# Editing a minibinder against Dioscorea diacylglycerol O-acyltransferase

The target is diacylglycerol O-acyltransferase from Dioscorea, possibly just one domain of it.

Target sequence: MADEEPVSPTGQYMSSSVLNVAFLVVFETLMPIHDSQAITALQSIFLPINPRFSSIMVRDEHGVQKWRKVEVKLEEHLKVPVFPQGLEQYDECLQDYMSSISMEPLTFSKPLWDLSIIKYPTSSAAGTFVFRLHHALGDGYSLMAALFACLKRTDDPSLPLTFLLLLRRKGCHQEEDGGVYFMSF

Starting minibinder: NNRRFLRRVKIYYRYRGKLFRFTLDIYRDEDDGELSVDIPIEIVDDDEQDEEEMLAAYRSLFG

Backbone model:
Amino acid sequence: MADEEPVSPTGQYMSSSVLNVAFLVVFETLMPIHDSQAITALQSIFLPINPRFSSIMVRDEHGVQKWRKVEVKLEEHLKVPVFPQGLEQYDECLQDYMSSISMEPLTFSKPLWDLSIIKYPTSSAAGTFVFRLHHALGDGYSLMAALFACLKRTDDPSLPLTFLLLLRRKGCHQEEDGGVYFMSF
Amino acid sequence: NNRRFLRRVKIYYRYRGKLFRFTLDIYRDEDDGELSVDIPIEIVDDDEQDEEEMLAAYRSLFG
Repeated sequence: MADEEPVSPTGQYMSSSVLNVAFLVVFETLMPIHDSQAITALQSIFLPINPRFSSIMVRDEHGVQKWRKVEVKLEEHLKVPVFPQGLEQYDECLQDYMSSISMEPLTFSKPLWDLSIIKYPTSSAAGTFVFRLHHALGDGYSLMAALFACLKRTDDPSLPLTFLLLLRRKGCHQEEDGGVYFMSF
Repeated sequence: NNRRFLRRVKIYYRYRGKLFRFTLDIYRDEDDGELSVDIPIEIVDDDEQDEEEMLAAYRSLFG
């Protein structure tokens, strides 16, 4: 079995057409964040789910993009930004930070994800995790399933995930039923 | 349905030069233990083009 697997046709398109084809997934916490819990979840739950989380994209001698397994140095994937001290709520600092990293490309010499750990309260949370994931890693459902597995470490992992899209128009008293989508993994 | 709210997750996705935000409300079904996700999308009534762009971004992200 080869140590490298080909990048899917969709992944090749995403990586070749837009360098910043990545998305941010924001998890809000009720309790202050401890780095050791995040590191443990990344090592024991996140990384084992999909080999691509421990791989980089390389081109072979024929120009074909492939996934090459690499050693993940977690310290290079964690960001712990420092905001000005003394604020009661850090909503503006977080918003500015997220705007900044949404424009930064992920470095293709490392696996195409990172995690920011925001240890400052906002109006809605005691702490915030911001995952950045490049779309070449997989489709939105598969990537969200991997992240939800980190939330379910005490739950039965055999249970399926189900998505339901609700479409609503602003200012309407009644929801349109046609905007509701049901999806499952 | 007998569902318990677990967590809210936000996704920011840049698609065709615009930044879209999706909110995922995650529930647990109390009867069978399955997780389900609602993605409520609000459309501003004064621009029907926003609905088409939002759905296109959604399909690009999840589809």

Every structure and every effect on binding described here is a computational prediction, not a measurement.

## L to E at position 55

The starting design is the first parent sequence. Its L55 sits in the helix and has no steady contact with the target.

The change is predicted to help binding, and this mutant becomes the parent sequence. E55 only grazes target Q174 and Y181. The binder shifts, bringing its V9 against target F148 but losing contacts that include the salt bridge from its K10 to target E28. The benefit may come from this repositioning, since the glutamate's own contacts hardly explain it.

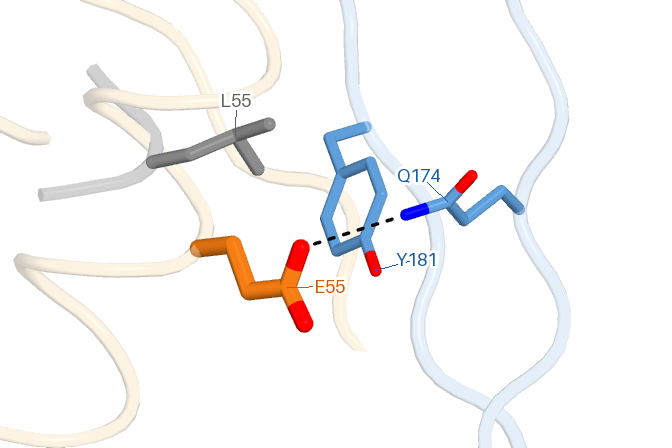
L to E at binder position 55 near target Q174 and Y181, with the old side chain gray, the new one orange and target residues blue. Only one of the repeated predictions is pictured each time, with dashes for its possible hydrogen bonds; some don't hold up in repeat predictions, and the text doesn't count them.

## R to M at position 7, I to T at 26, L to E at 35 and F to L at 62

In the binder's strands, R7 brushes target E28, L151 and K152, I26 rests on target F148, and L35 on target F163. At the helix end, binder F62 lies against target G140.

The modelled grip neither tightens nor loosens, so the parent sequence stays. In a shifted pose, M7 reaches target F148, L161 and F163, and T26 meets F163. E35 gains a salt bridge to target R153 and hydrogen bonds to T162 and the F163 backbone, while L62 bonds to target G140 through its backbone. Gains and costs may be cancelling.

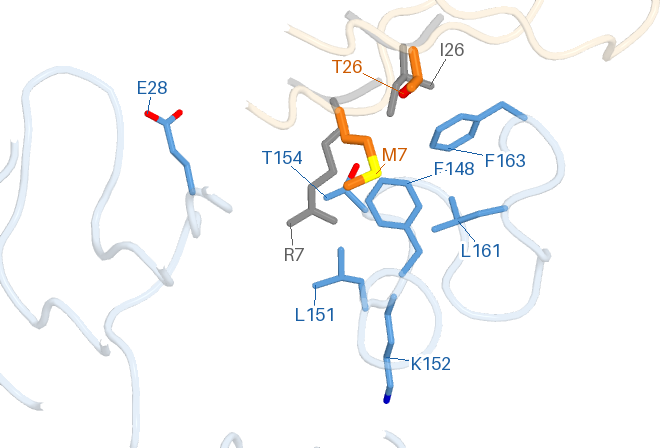
R to M at binder position 7 and I to T at 26, with target residues including F148, L161 and F163.

## Y to F at position 13, L to V at 35, I to F at 41 and E to A at 42

Binder Y13, in the first strand, touches target F23 and H135. In the third strand, L35 meets target F163, I41 lies along target Y181 with backbone hydrogen bonding, and E42 touches target V180.

The prediction is much poorer binding, and the edits are dropped. As the pose moves, F13 keeps only target F23, V35 turns to target P160, and positions 41 and 42 disengage. Losing the pairing with target Y181 is a plausible cause, but no single edit can be blamed.

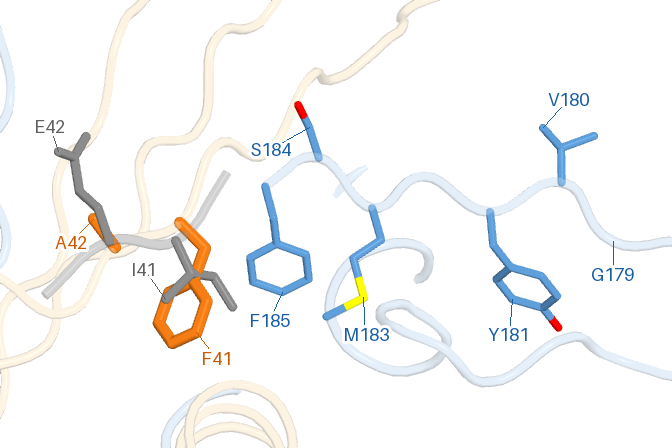
I to F at binder position 41 and E to A at 42, with target residues including V180 and Y181.

## K to E at position 10

Binder K10, in the first strand, hydrogen bonds to target V26, backbone to backbone.

With this edit the interface is expected to become far weaker, and the parent sequence stands. The mutant has no reliably placed complex to inspect. Glutamate could make the same backbone bond, so I suspect charge: the lysine paired with target E28 in the starting design, and an acid here could repel it.

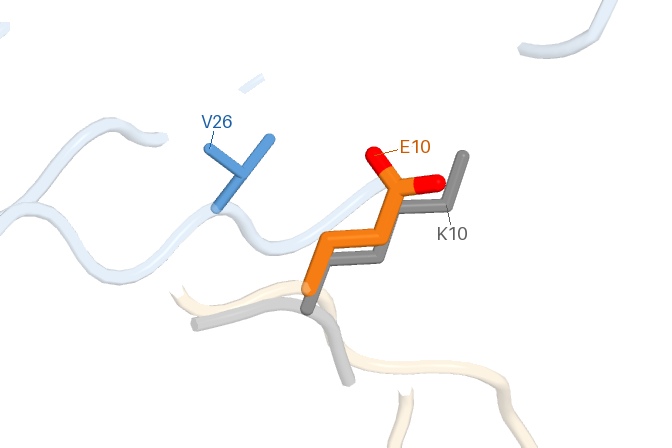
K to E at binder position 10, with target V26.

## V to W at position 9

Binder V9, also in the first strand, nestles against target F27 and F148.

The change is predicted to hurt binding and is not kept. W9 retains both partners and adds target L159 and F163, but the pose shifts. The large ring probably forces a poorer fit where a compact side chain already sits well.

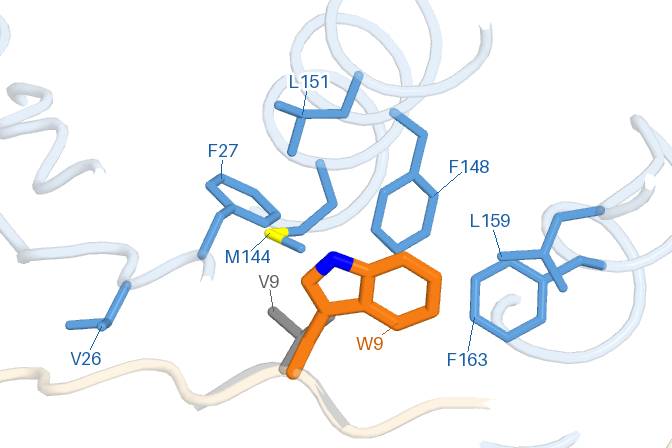
V to W at binder position 9, with target residues including F27, F148, L159 and F163.

## D to Q at position 38

Binder D38, in the third strand, hydrogen bonds to target S184.

The predicted grip loosens sharply, so D38 stays. The binder moves, and Q38 leans on target F182 with no bond to S184. The short, charged aspartate seems to suit that serine better than a longer, neutral amide does.

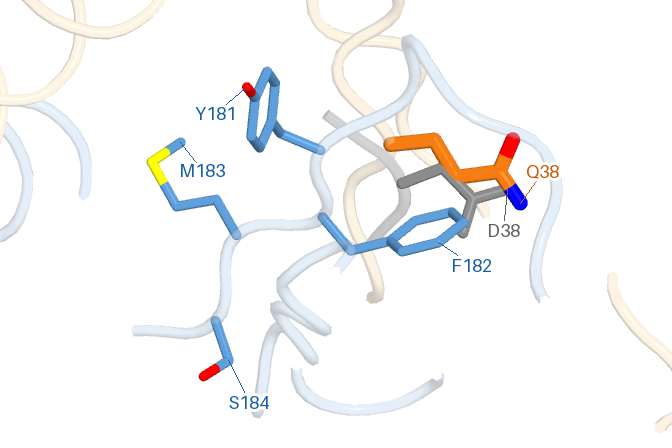
D to Q at binder position 38, with target residues including F182 and S184.

## Q to Y at position 49

Binder Q49 lies in a loop and touches target G179.

Computed binding is essentially unaffected, and the parent sequence is retained. Y49 touches the same glycine, while a shift brings binder S36 to target F182 and binder I39 and Y58 to target Y181. A glycine presumably offers the ring little to bury, and the contacts added elsewhere bring no net gain.

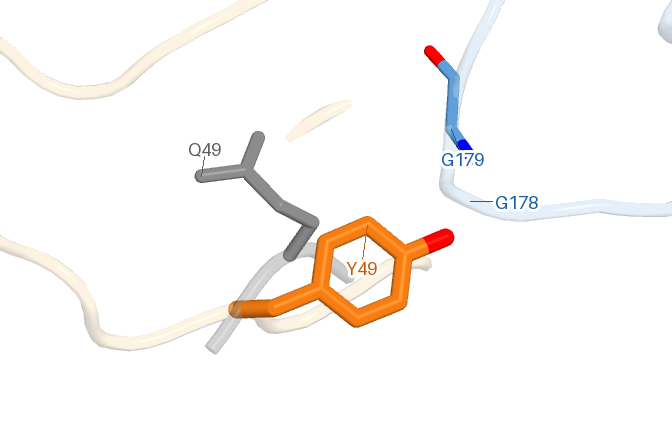
Q to Y at binder position 49, with target G178 and G179.

## L to P at position 35

Binder L35, in the third strand, rests on target F163.

The modelled interface becomes stronger, and this mutant is the new parent sequence. P35 fits against target P160, T162 and F163. The pose adjusts: binder L6 reaches target P160, Y12 settles on target L24 and Y13 hydrogen bonds to target H135, though the helix end loses its bonds to H135. The compact ring may suit this surface, and its restricted backbone may steady the strand.

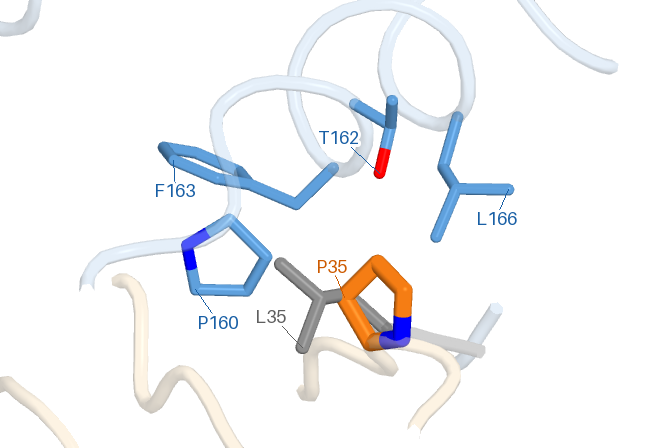
L to P at binder position 35, with target P160, T162, F163 and L166.

## E to N at position 42

In the current parent sequence, binder E42 of the third strand has no lasting target contact.

The change is predicted to hurt binding badly and is discarded. N42 makes no steady contact either, yet the binder shifts, and its L6, R7 and Y12 lose their packing on target P160, L151 and L24. Local contacts do not explain this; an effect on charge or strand shape is possible.

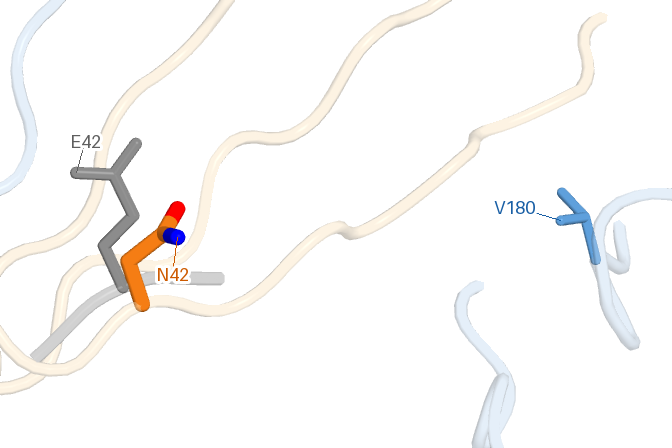
E to N at binder position 42, with target V180.

## L to F at position 24

Binder L24, in the second strand, makes only glancing contact with target F163 and L167.

The computed grip loosens, so the leucine stays. F24 does press against target L167, but binder Y13 loses its hydrogen bond to target H135 and binder V37 leaves target L166. The rigid ring may disturb the surrounding fit more than its own contact repays.

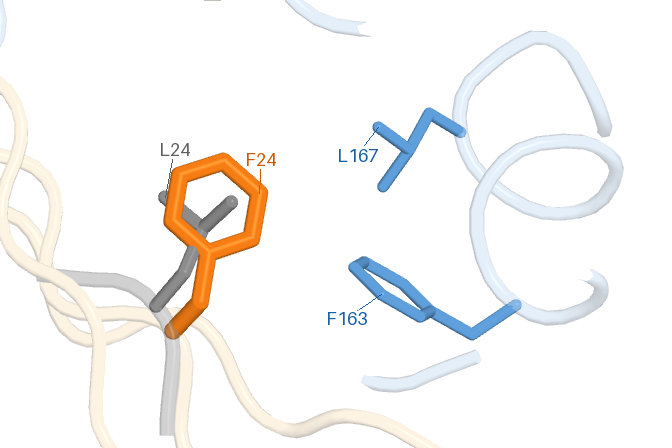
L to F at binder position 24, with target F163 and L167.

## R to L at position 7, R to K at 16, D to N at 45 and L to F at 61

Binder R7 lies against target L151 and forms a salt bridge with target D155. The binder's loop residues R16 and D45 have no steady target partners. In the helix, L61 touches target F23 and bonds through its backbone to target G140 and Y141.

The prediction is improved binding, and all four edits enter the parent sequence. L7 sits against target F148 and L151. F61 covers target F23, G140 and M144, keeping the backbone bond to G140, while K16 and N45 remain unengaged. Elsewhere, binder L24 gains target L167 and F62 gains target Y141, though Y13 loses its bond to target H135. Better hydrophobic burial at 7 and 61 is a likely explanation, but neither edit is tested alone.

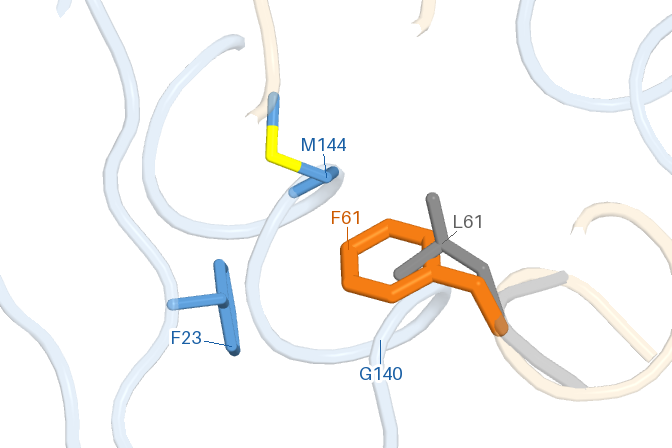
L to F at binder position 61, with target F23, G140 and M144.

## I to M at position 11

Binder I11, in the first strand, is seated against target M144.

With methionine here, the interface is expected to become much weaker, and the edit is dropped. M11 reaches target F23 and V25 as well as M144, but the binder shifts and its L6, L7 and L24 lose target P160, L151 and L167. A flexible, unbranched chain may hold the strand less well than isoleucine.

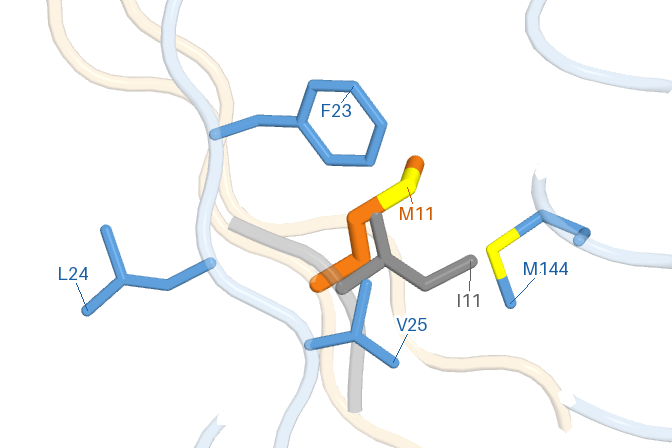
I to M at binder position 11, with target F23, L24, V25 and M144.

## I to S at position 11

This mutant replaces the same binder isoleucine, which contacts target M144.

The change is predicted to hurt binding severely, so I11 remains. S11 only skims target F23, L24 and V25, and in the shifted pose binder L7 loses target F148 and L151. Together with the methionine result, this suggests that the site needs both hydrophobic bulk and isoleucine's branched shape.

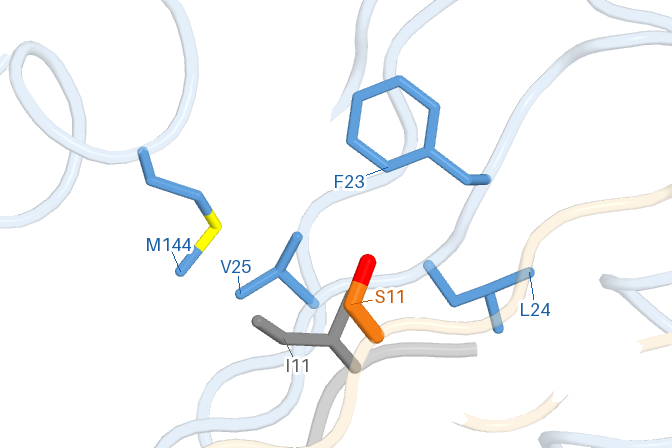
I to S at binder position 11, with target F23, L24, V25 and M144.

## L to V at position 6, P to I at 40, R to K at 59 and F to W at 62

In the binder's strands, L6 touches target P160 and P40 grazes target V180 and Y181. In its helix, R59 brushes target R169 and K170, while F62 contacts target Y141 and L167 and makes a backbone hydrogen bond to target R168.

The modelled grip is about the same, and the parent sequence is unchanged. V6 moves to target L159, I40 meets target V180 and F182, and K59 has no steady partner. W62 spreads over target G140, Y141, M144, L164 and L167, without the R168 bond. That loss, and binder L24 leaving target F148, may offset the broader packing.

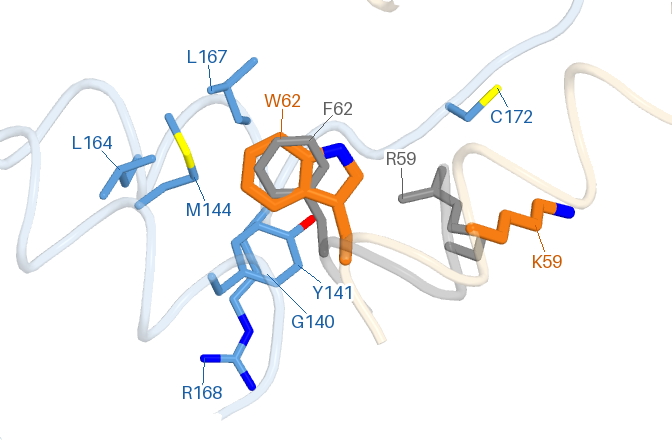
F to W at binder position 62 and R to K at 59, with target residues including Y141, M144, L167 and R168.

## V to I at position 9, Y to F at 15, E to L at 55 and F to L at 61

Binder V9 contacts target F27 and F148, and binder F61 covers target F23, G140 and M144. Binder Y15, in the first strand, and E55 have no steady target contact.

Predicted binding is far poorer, and none of these edits is kept. I9 adds target M144, F15 remains free, and L55 meets target M183. L61 loses the packing against target G140 and M144, and binder L6, L7 and L24 each lose a contact. Two edits undo earlier adopted changes, which may contribute, but their effects cannot be separated from the rest.

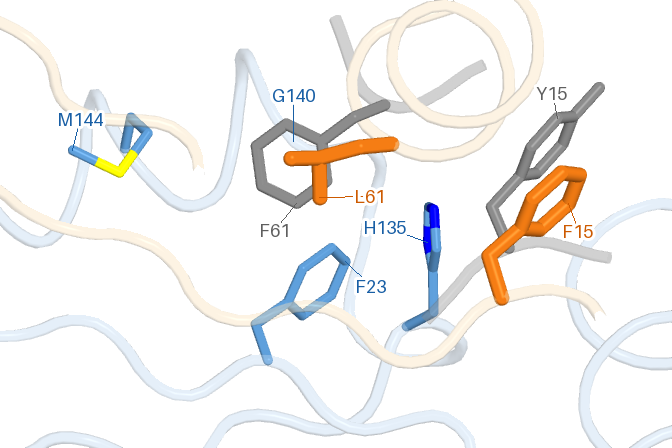
F to L at binder position 61 and Y to F at 15, with target F23, H135, G140 and M144.

## R to Q at position 8, Y to R at 12, D to F at 38 and Y to F at 58

In the binder's first strand, R8 grazes target V26, while Y12 pairs with the target L24 backbone and lies across L24, V26 and M98. Binder D38 bonds to target S184. In the helix, Y58 rests on target L167 and hydrogen bonds to its backbone.

The interface is expected to become far weaker, so the parent sequence stays. No trustworthy pose emerges. The edits put a charge on a hydrophobic patch at 12 and remove hydrogen-bonding groups at 38 and 58, any of which could be costly.

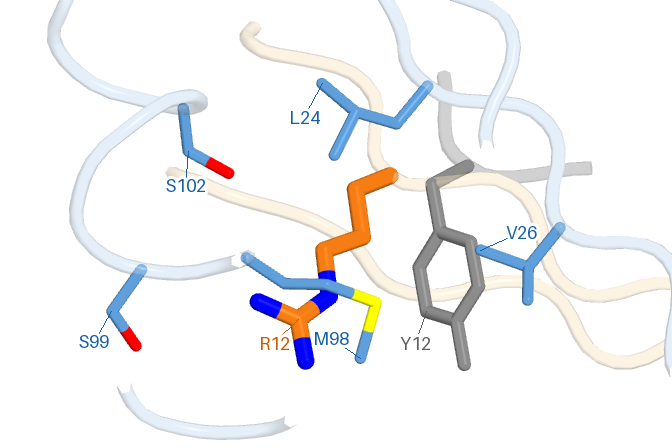
Y to R at binder position 12, with target residues including L24, V26 and M98.

## L to I at position 7, I to M at 11, Y to I at 13 and P to F at 35

Binder L7 contacts target F148 and L151, I11 target M144, Y13 target H135, and P35 target P160, T162 and F163.

These changes are predicted to hurt binding heavily and are discarded. In a shifted pose, I7 moves to target F27, M11 touches target V25 and M144, and I13 turns to target F23. F35 leaves the proline's site and merely brushes target M183. Methionine at 11 is very unfavorable alone and could account for much of the loss.

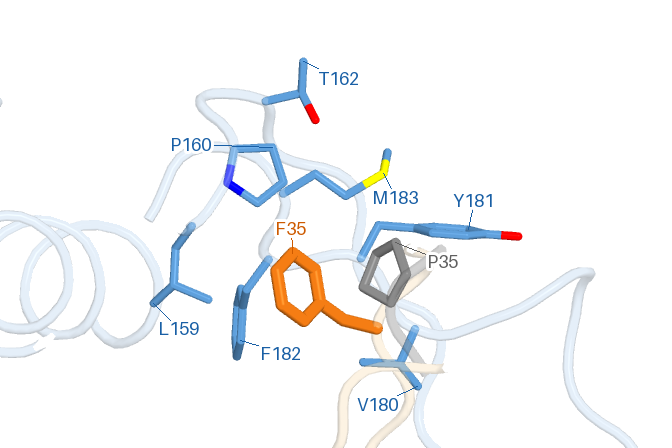
P to F at binder position 35, with target residues including P160, T162 and M183.

## What this target wants from a binder

The best design carries R to L at position 7, R to K at 16, L to P at 35, D to N at 45, L to E at 55 and L to F at 61. It is predicted to bind far better than the start, with a confidently modelled interface.

Final sequence: NNRRFLLRVKIYYRYKGKLFRFTLDIYRDEDDGEPSVDIPIEIVNDDEQDEEEMEAAYRSFFG

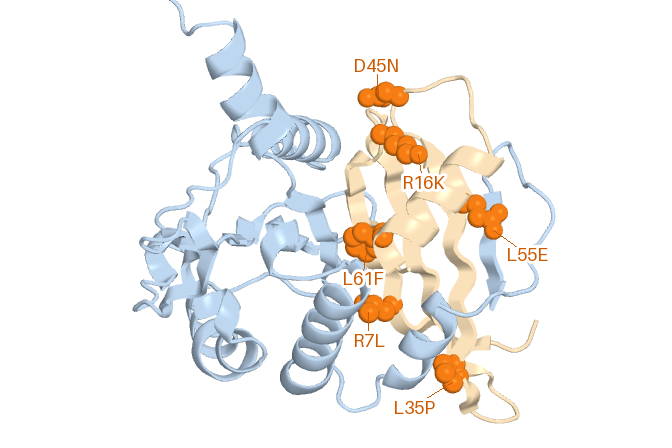
The final complex, with the target pale blue, the binder pale orange and side chains that differ from the start as orange spheres.

The predictions favor a binder strand that pairs with target L24 and V26 through the backbones of Y12 and K10, with hydrophobic side chains fitted closely around it. That means leucine at binder position 7 against target F148 and L151, a compact valine at 9 against target F27 and F148, and isoleucine at 11 against target M144. The best design also lays the Y12 ring over target L24, V26 and M98, and Y13 against target H135.

In the other strands, the predictions favor binder L24 and I26 against target F148, proline at 35 against target P160, T162 and F163, and aspartate at 38 for target S184. In the helix, aromatic Y58, F61 and F62 cover target L167, F23, M144 and Y141, though their individual contributions are not isolated. Glutamate is favored at binder positions 42 and 55, despite having no steady target contact.

The predictions argue against an acid at binder position 10, large rings at 9 or 24, methionine or serine at 11, glutamine at 38 and asparagine at 42. Extra contacts at an edited position often come with a shifted pose or losses elsewhere, so the fit of the whole binder is the better guide.